# A minibinder against a bacterial pyridoxamine 5'-phosphate oxidase domain protein

## The starting interface

We began with a helical minibinder of 90 residues, set against the loops, strands and a helix of its target, a bacterial pyridoxamine 5'-phosphate oxidase N-terminal domain-containing protein. All structures and binding effects here came from computation, not experiment.

The target sequence: MKNICLGAEKIMIERFGKDTVIALATVEGGVPYVRSVNAYYENGAFYIITYALSNKMRQIENNPIVAISGEWFTAHGNGINLGYFKRAENKLIAEKLKNAFAEWIDNGHNDFDDENTIILCVKLTDGLLLSHGNRYEF

The starting binder: MLSQKERIKKAIKKFTKKEILILLNVFAPPQKLDDRSKEELVNILVEVVLDQFGGKDYSEKEWEKFLKKQKKKALNNPNFKKYAKKYINL

In silico complex, binder last:
């Protein structure tokens, strides 16, 4: 994977290093599926809180290749199920997600006592970012 | 026999526009959708429910009961009520 240059990374953090809505595309049987998700970008990856038994997670289990679309941004990545939100290995990222999603995280959407409440990591493999007349490819 | 998507849709159609907006603010990223028609909101919530809960093999009645429970849980949650005021007229 190409490294994201400092200029592009700065813009990625500015646009997506917070609670942001992106389109997440998955594939099943050659058919693309897409839905909106709240996501948080950090260091070449998007992080999403989701349900382990969801259609998106079944599709990712069978084919981890995904696509993302956001504000003047498109990318491919690999979806990685990091497991239960509260597992010890997830402590650092879970705290960052609690901070990023603070406005709604306690609104009843997720049951954090349910082991099926998991963190999905989308590690970017390539992307295109457009900003201020500049084109960043990685 | 009705598909899962059709069973979900029939259950959602029994809810009012306001109730559908509540459920959308429970299950989907926050958006201001109160300008949309009920028909459009039904279609949006169908896709959200199918994607989020498609692993559940529920009948139409079980979907209706599940969604009623989630709506009631949300309306009894003070954090939800504060949050939802930004996106729906409660």
């Amino acid at each position: 994977m190409k490294n994201i240059c400092l200029g592009a990374e700065k813009i990625m953090i500015e646009r997506f290093g917070k609670d942001t809505v992106i389109a997440l595309a998955t594939v099943e049987g050659g058919v693309p599926y897409v839905r909106s998700v709240n996501a948080y970008y950090e260091n070449g990856a998007f992080y999403i809180i989701t349900y382990a038994l969801s259609n998106k997670m079944r599709q990712i289990e069978n084919n981890p290749i995904v696509a993302i679309s956001g504000e003047w941004f498109t990318a491919h990545g690999n979806g990685i199920n990091l497991g239960y939100f509260k597992r010890a290995e997830n402590k650092l990222i879970a705290e960052k997600l609690k901070n990023a999603f603070a406005e709604w995280i306690d609104n009843g959407h997720n049951d954090f006592d349910d082991e099926n409440t998991i963190i999905l990591c989308v590690k970017l493999t390539d992307g295109l970012l457009l900003s201020h007349g500049n084109r960043y490819e990685f | 026999m009705l598909s899962q998507k059709e069973r979900i849709k029939k259950a959602i159609k029994k809810f009012t526009k306001k109730e559908i907006l509540i459920l959308l603010n429970v299950f989907a990223p926050p958006q201001k959708l109160d300008d949309r028609s009920k028909e459009e909101l039904v279609n949006i919530l169908v896709e959200v429910v199918l994607d989020q809960f498609g692993g559940k093999d529920y009948s139409e009645k079980e979907w209706e009961k599940f969604l009623k429970k989630q709506k009631k849980k949300a309306l009894n949650n003070p954090n939800f009520k504060k949050y939802a005021k930004k996106y729906i007229n409660l």

Let me walk you around it. The binder's loop residue P29 lay against the target's V21, S36, V37 and N38, while V26, in binder helix 2, made a backbone hydrogen bond to target H109. In binder helix 3, L50 and D51 hydrogen-bonded to target N55, Q52 hydrogen-bonded to target K56, and D51 formed salt bridges with target R35 and K56.

Further along, binder N77 and F80 rested on target N107, binder Y83 packed against target E103 and W104, and binder K86 paired with that same glutamate. Each trial was compared with the best design so far, which I'll call the parent sequence.

## Helix 3 and the loop after it

Trial 1, G55Y, was predicted to improve binding. The glycine in this binder loop had only grazed the target's L53 and N55, whereas tyrosine packed against target Y51 and L53. Its ring probably covered hydrophobic surface that glycine could not reach. Binder D51 also gained a hydrogen bond to the backbone of target K56, while binder Q52 lost its bond to that lysine. Y55 joined the parent sequence.

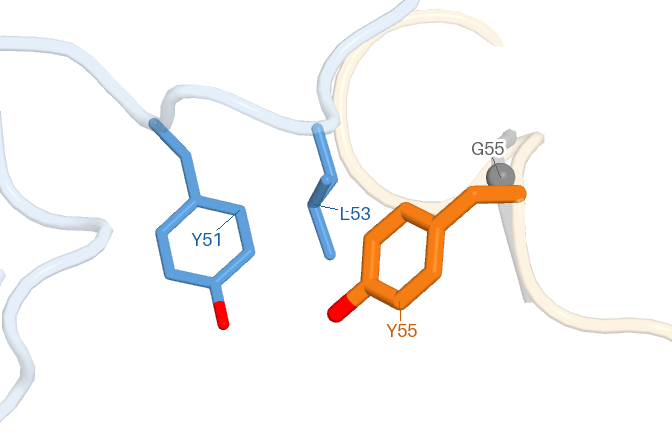
G55Y, with the old residue in gray, the new one in orange, and target Y51 and L53 in blue. Throughout, dashed lines are the polar contacts of just the one model drawn; the description keeps to bonds found in a majority of the models.

With Y55T in trial 2, predicted affinity fell. Threonine hydrogen-bonded to the backbone of target L53 but gave up the packing on Y51 and L53. The polar contact apparently could not pay for the missing ring, and tyrosine stayed.

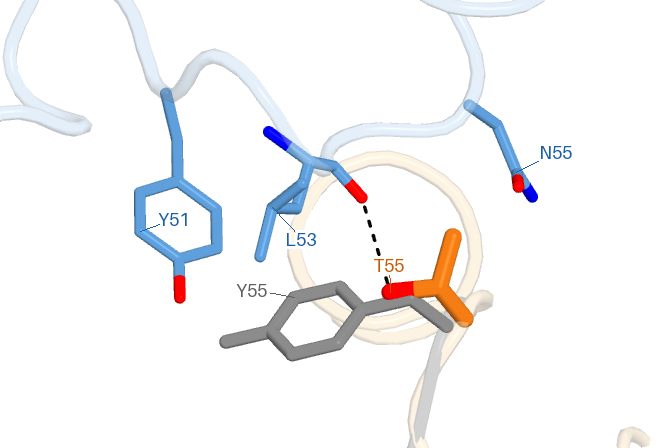
Y55T beside target Y51, L53 and N55.

Trial 3 made the change D51T in helix 3, and it was predicted to impair binding severely. The aspartate had formed salt bridges with target R35 and K56 and hydrogen bonds to the backbone of N55 and K56. With neutral threonine, the binder could not be placed reliably, so I have no new contacts to describe.

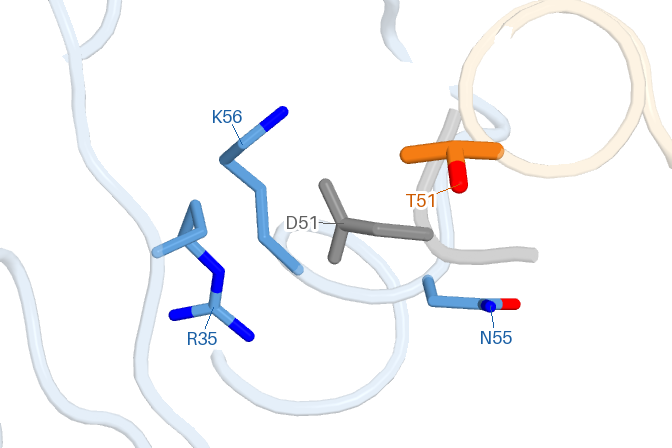
D51T with target R35, N55 and K56.

Predicted affinity also fell steeply with D51S, in trial 4, and the binding arrangement was again uncertain. Serine can form hydrogen bonds, but it has no charge to offer the target's arginine and lysine, which may be why it could not stand in.

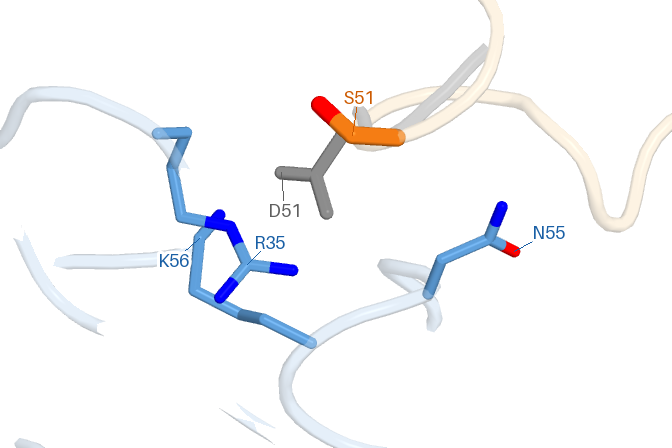
D51S laid onto the earlier design's pose, with target R35, N55 and K56.

In trial 5, D51A brought a large fall in predicted affinity. No dependable model of the complex emerged. Alanine generally suits a helix, so the missing carboxylate seemed a likelier cause than a weakened helix.

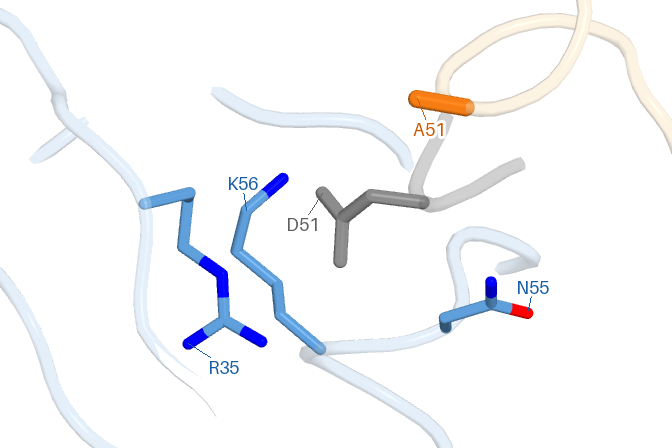
D51A near target R35, N55 and K56.

Trial 6, D51K, was predicted to impair binding greatly. The binder's position was unresolved, but a positive side chain would presumably be repelled by target R35 and K56, the aspartate's former partners. The parent sequence kept D51.

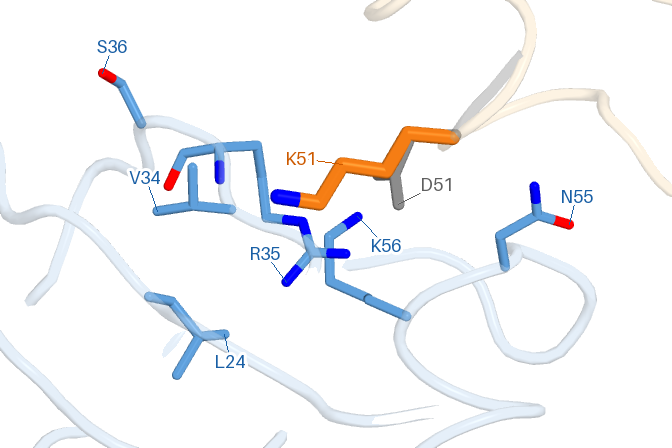
D51K laid onto the earlier design's pose, among target residues including R35, N55 and K56.

Back in the loop, trial 7 tested Y55D, and predicted affinity dropped. Aspartate still touched target L53 but no longer reached Y51. A short, charged side chain was probably a poor match for that hydrophobic patch.

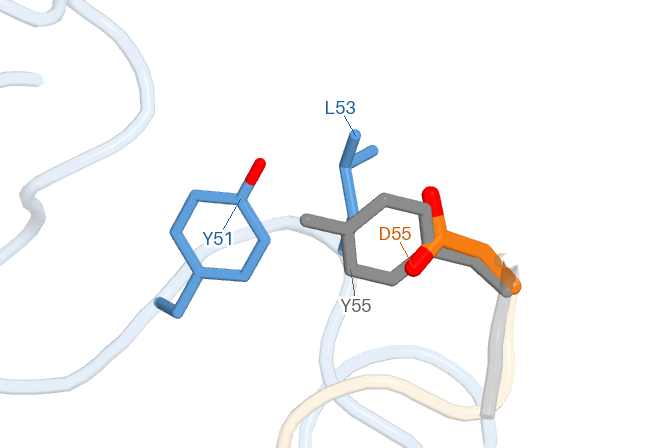
Y55D beside target Y51 and L53.

Y55H, in trial 8, was predicted to impair binding too. Histidine kept the packing on target Y51 and L53 and even added a hydrogen bond to the L53 backbone, so the contacts alone did not explain the result. Perhaps its smaller, more polar ring covered the patch less well. Y55 remained.

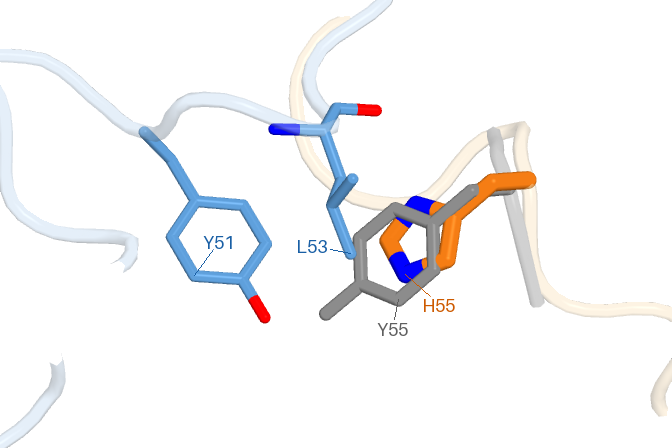
Y55H with target Y51 and L53.

## The target loop from E103 to H109

Trial 9 introduced K86E in binder helix 5, and predicted affinity fell. The lysine had formed a salt bridge with target E103, and glutamate put a negative charge beside it instead. Attraction had most likely turned into repulsion, and the change was dropped.

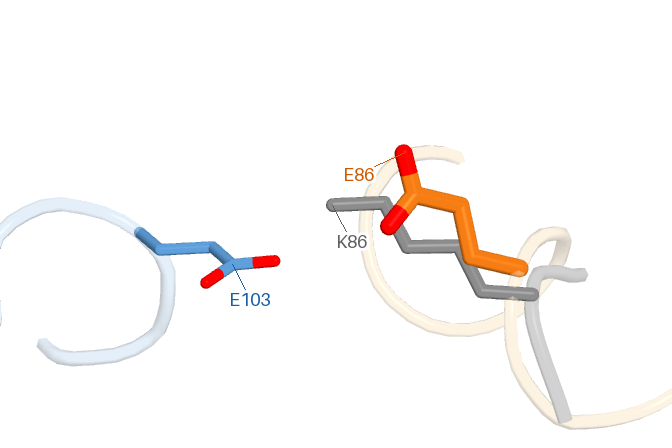
K86E next to target E103.

With V26H in trial 10, predicted affinity rose. Valine, in helix 2, had made a backbone hydrogen bond to target H109, whereas histidine packed against G108 and H109. Other binder residues joined in: F27 packed against H109, Q52 hydrogen-bonded to it, and K73 bonded to the backbone of G108. The benefit may have come from this broader hold on the target loop. H26 was carried forward.

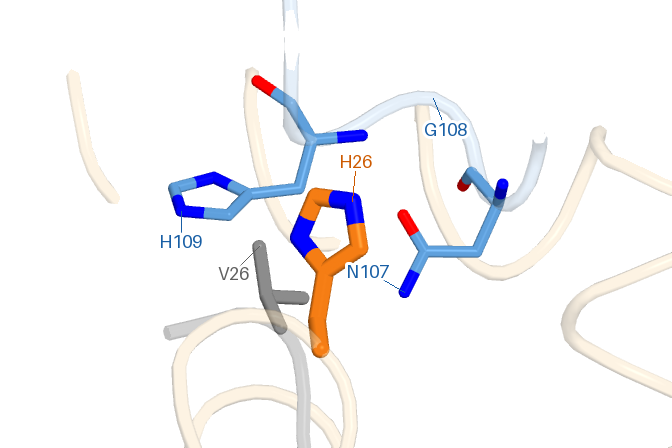
V26H with target N107, G108 and H109.

Trial 11, P78K, was predicted to improve binding. Neither residue at this helix 5 position made lasting contact with the target, so the effect was presumably indirect. Proline restricts the backbone, and replacing it may have let the helix settle differently.

Elsewhere, binder H26, P30 and D51 gained packing on target N107, W104 and R35, respectively. Binder K73 lost its packing on target G108, and binder N77 lost a hydrogen bond to the N107 backbone. The parent sequence now carried G55Y/V26H/P78K.

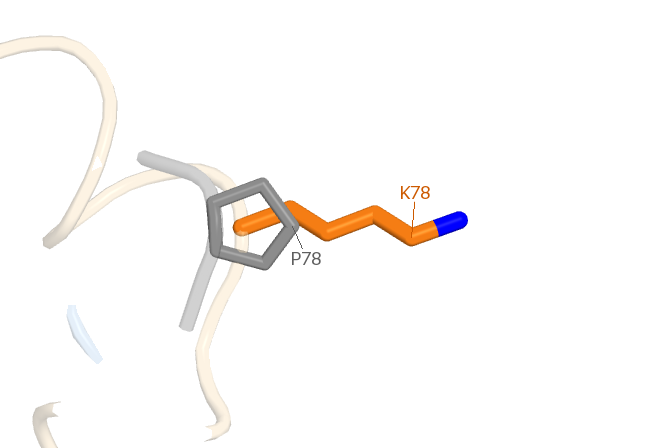
P78K, with no target residue close enough to be drawn.

## Where helices 2, 3 and 5 meet the target

In trial 12, Q52N lowered predicted affinity. Glutamine had hydrogen-bonded to target H109, but asparagine, one carbon shorter, only brushed S54, K56 and H109. Binder H26 also lost its hydrogen bonds and packing with target N107, although it and binder K73 gained packing on G108. The longer reach seemed to matter, and Q52 stayed.

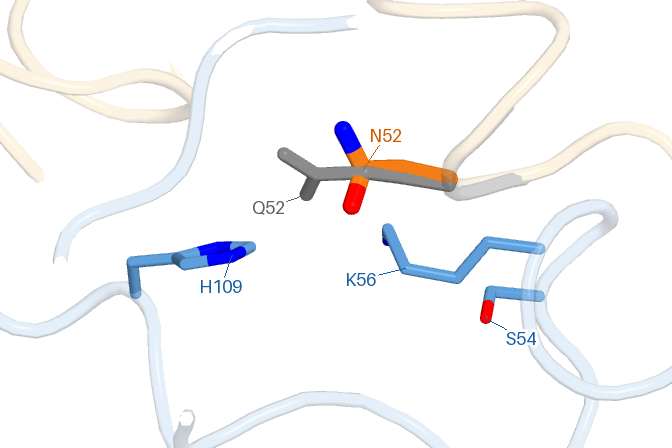
Q52N among target S54, K56 and H109.

The change in trial 13, Y83F, was predicted to impair binding. Phenylalanine still lay against target E103 and W104, but the tyrosine's hydrogen bond and packing with N107 were gone. Once more, binder H26 let go of N107 and, along with K73, packed against target G108. The hydroxyl probably helped hold N107 where the binder could engage it, and tyrosine was retained.

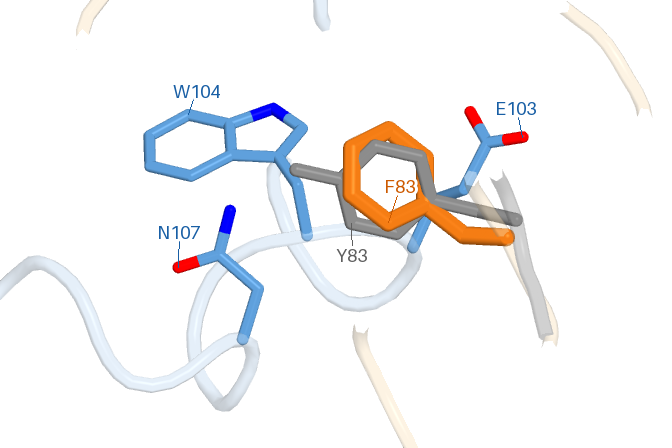
Y83F with target E103, W104 and N107.

Trial 14 tested D51E, and predicted affinity fell sharply. Notice that glutamate kept the salt bridges to target R35 and K56 and the hydrogen bonds to the N55 and K56 backbone, so the local contacts did not account for the fall. Further off, binder H26 lost its packing on target N107 and its bonds to the backbone of N107 and H109. The extra length may have nudged the binder out of register. Aspartate stayed.

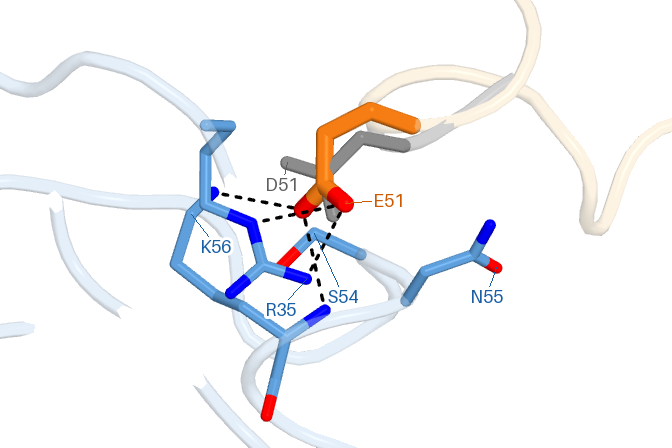
D51E with target R35, S54, N55 and K56.

N79R, in trial 15, left predicted affinity about the same. In helix 5, asparagine had packed against target D106 and hydrogen-bonded to its backbone. Arginine lost that bond but spread across E103, D106 and N107, and binder K73 gained packing on target G108. The trade appeared roughly even, and the parent sequence kept N79.

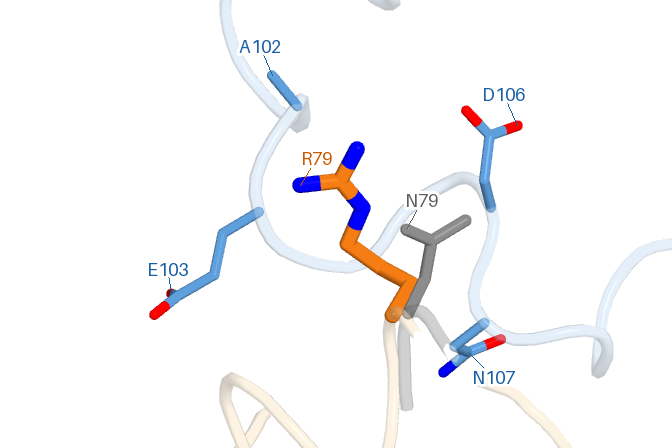
N79R near target A102, E103, D106 and N107.

Trial 16, Y83N, was predicted to impair binding severely. Asparagine touched target E103 and bonded to its backbone, but lost the tyrosine's contacts with W104 and N107. Binder H26 lost packing on N107 and bonds to the N107 and H109 backbone. New contacts, from binder H26 to target G108 and binder Y87 to target E103, evidently did not compensate. Set beside the milder fall with phenylalanine, this suggested that the ring mattered as well as the hydroxyl. Y83 was kept.

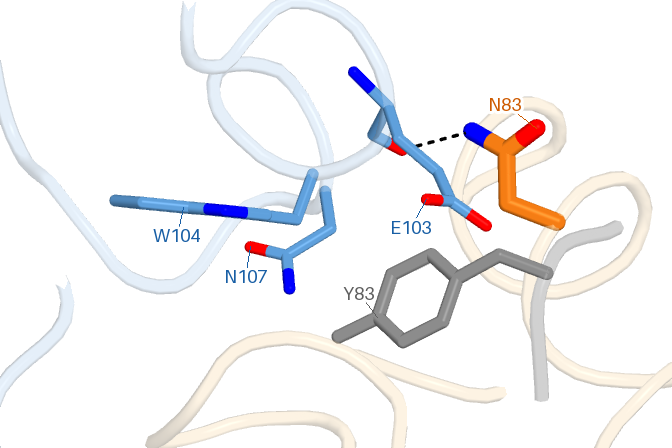
Y83N beside target E103, W104 and N107.

In trial 17, H26V restored the starting residue, and predicted affinity fell a long way. By now, histidine had been packing against target N107 and H109 and hydrogen-bonding to the backbone of both. Valine offered only a backbone hydrogen bond to H109. Binder P30 and N79 also lost packing on target W104 and D106, respectively, and binder Y83 lost its bond to N107. Histidine seemed to support contacts all along the loop, and it stayed.

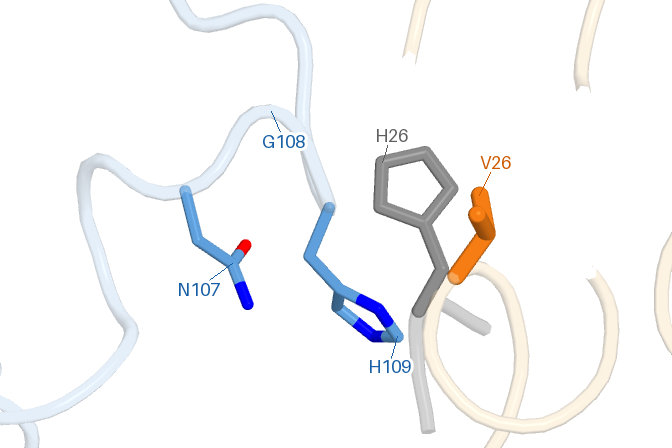
H26V with target N107, G108 and H109.

## The whole interface

The best design was G55Y/V26H/P78K. Its interface was modelled with confidence, and its predicted binding was far better than that of the starting design.

Its sequence: MLSQKERIKKAIKKFTKKEILILLNHFAPPQKLDDRSKEELVNILVEVVLDQFGYKDYSEKEWEKFLKKQKKKALNNKNFKKYAKKYINL

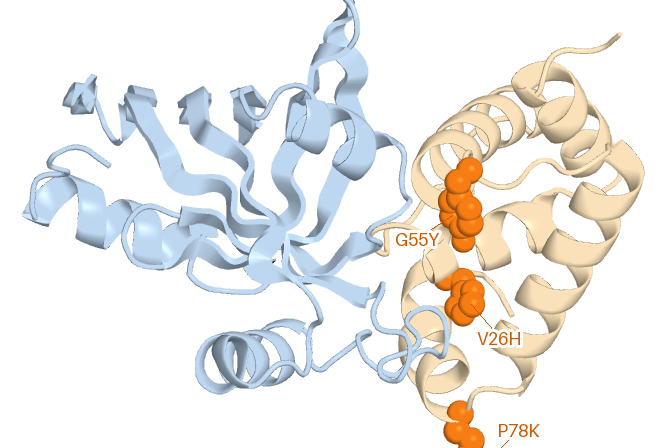
The whole final complex, with the target in pale blue, the binder in pale orange, and the side chains changed by G55Y/V26H/P78K as orange spheres.

So what did this target want? The predictions favored aspartate at binder position 51, facing target R35 and K56. Both charge and length appeared to matter, since the neutral, positive and longer acidic replacements all fared far worse. Against target Y51 and L53, they favored tyrosine at binder position 55 over smaller or more polar residues.

Along the target loop from E103 to H109, they favored a binder with histidine at 26 to engage N107 and H109, glutamine at 52 to reach H109, tyrosine at 83 to cover W104 and bond to N107, and lysine at 86 opposite E103. Lysine was preferred to proline at 78, apparently indirectly, while 79 accepted either asparagine or arginine. On these predictions, I would avoid placing like charges together, trading tyrosine packing for a small polar contact, and assuming that a conservative change at 51, 52 or 83 comes free.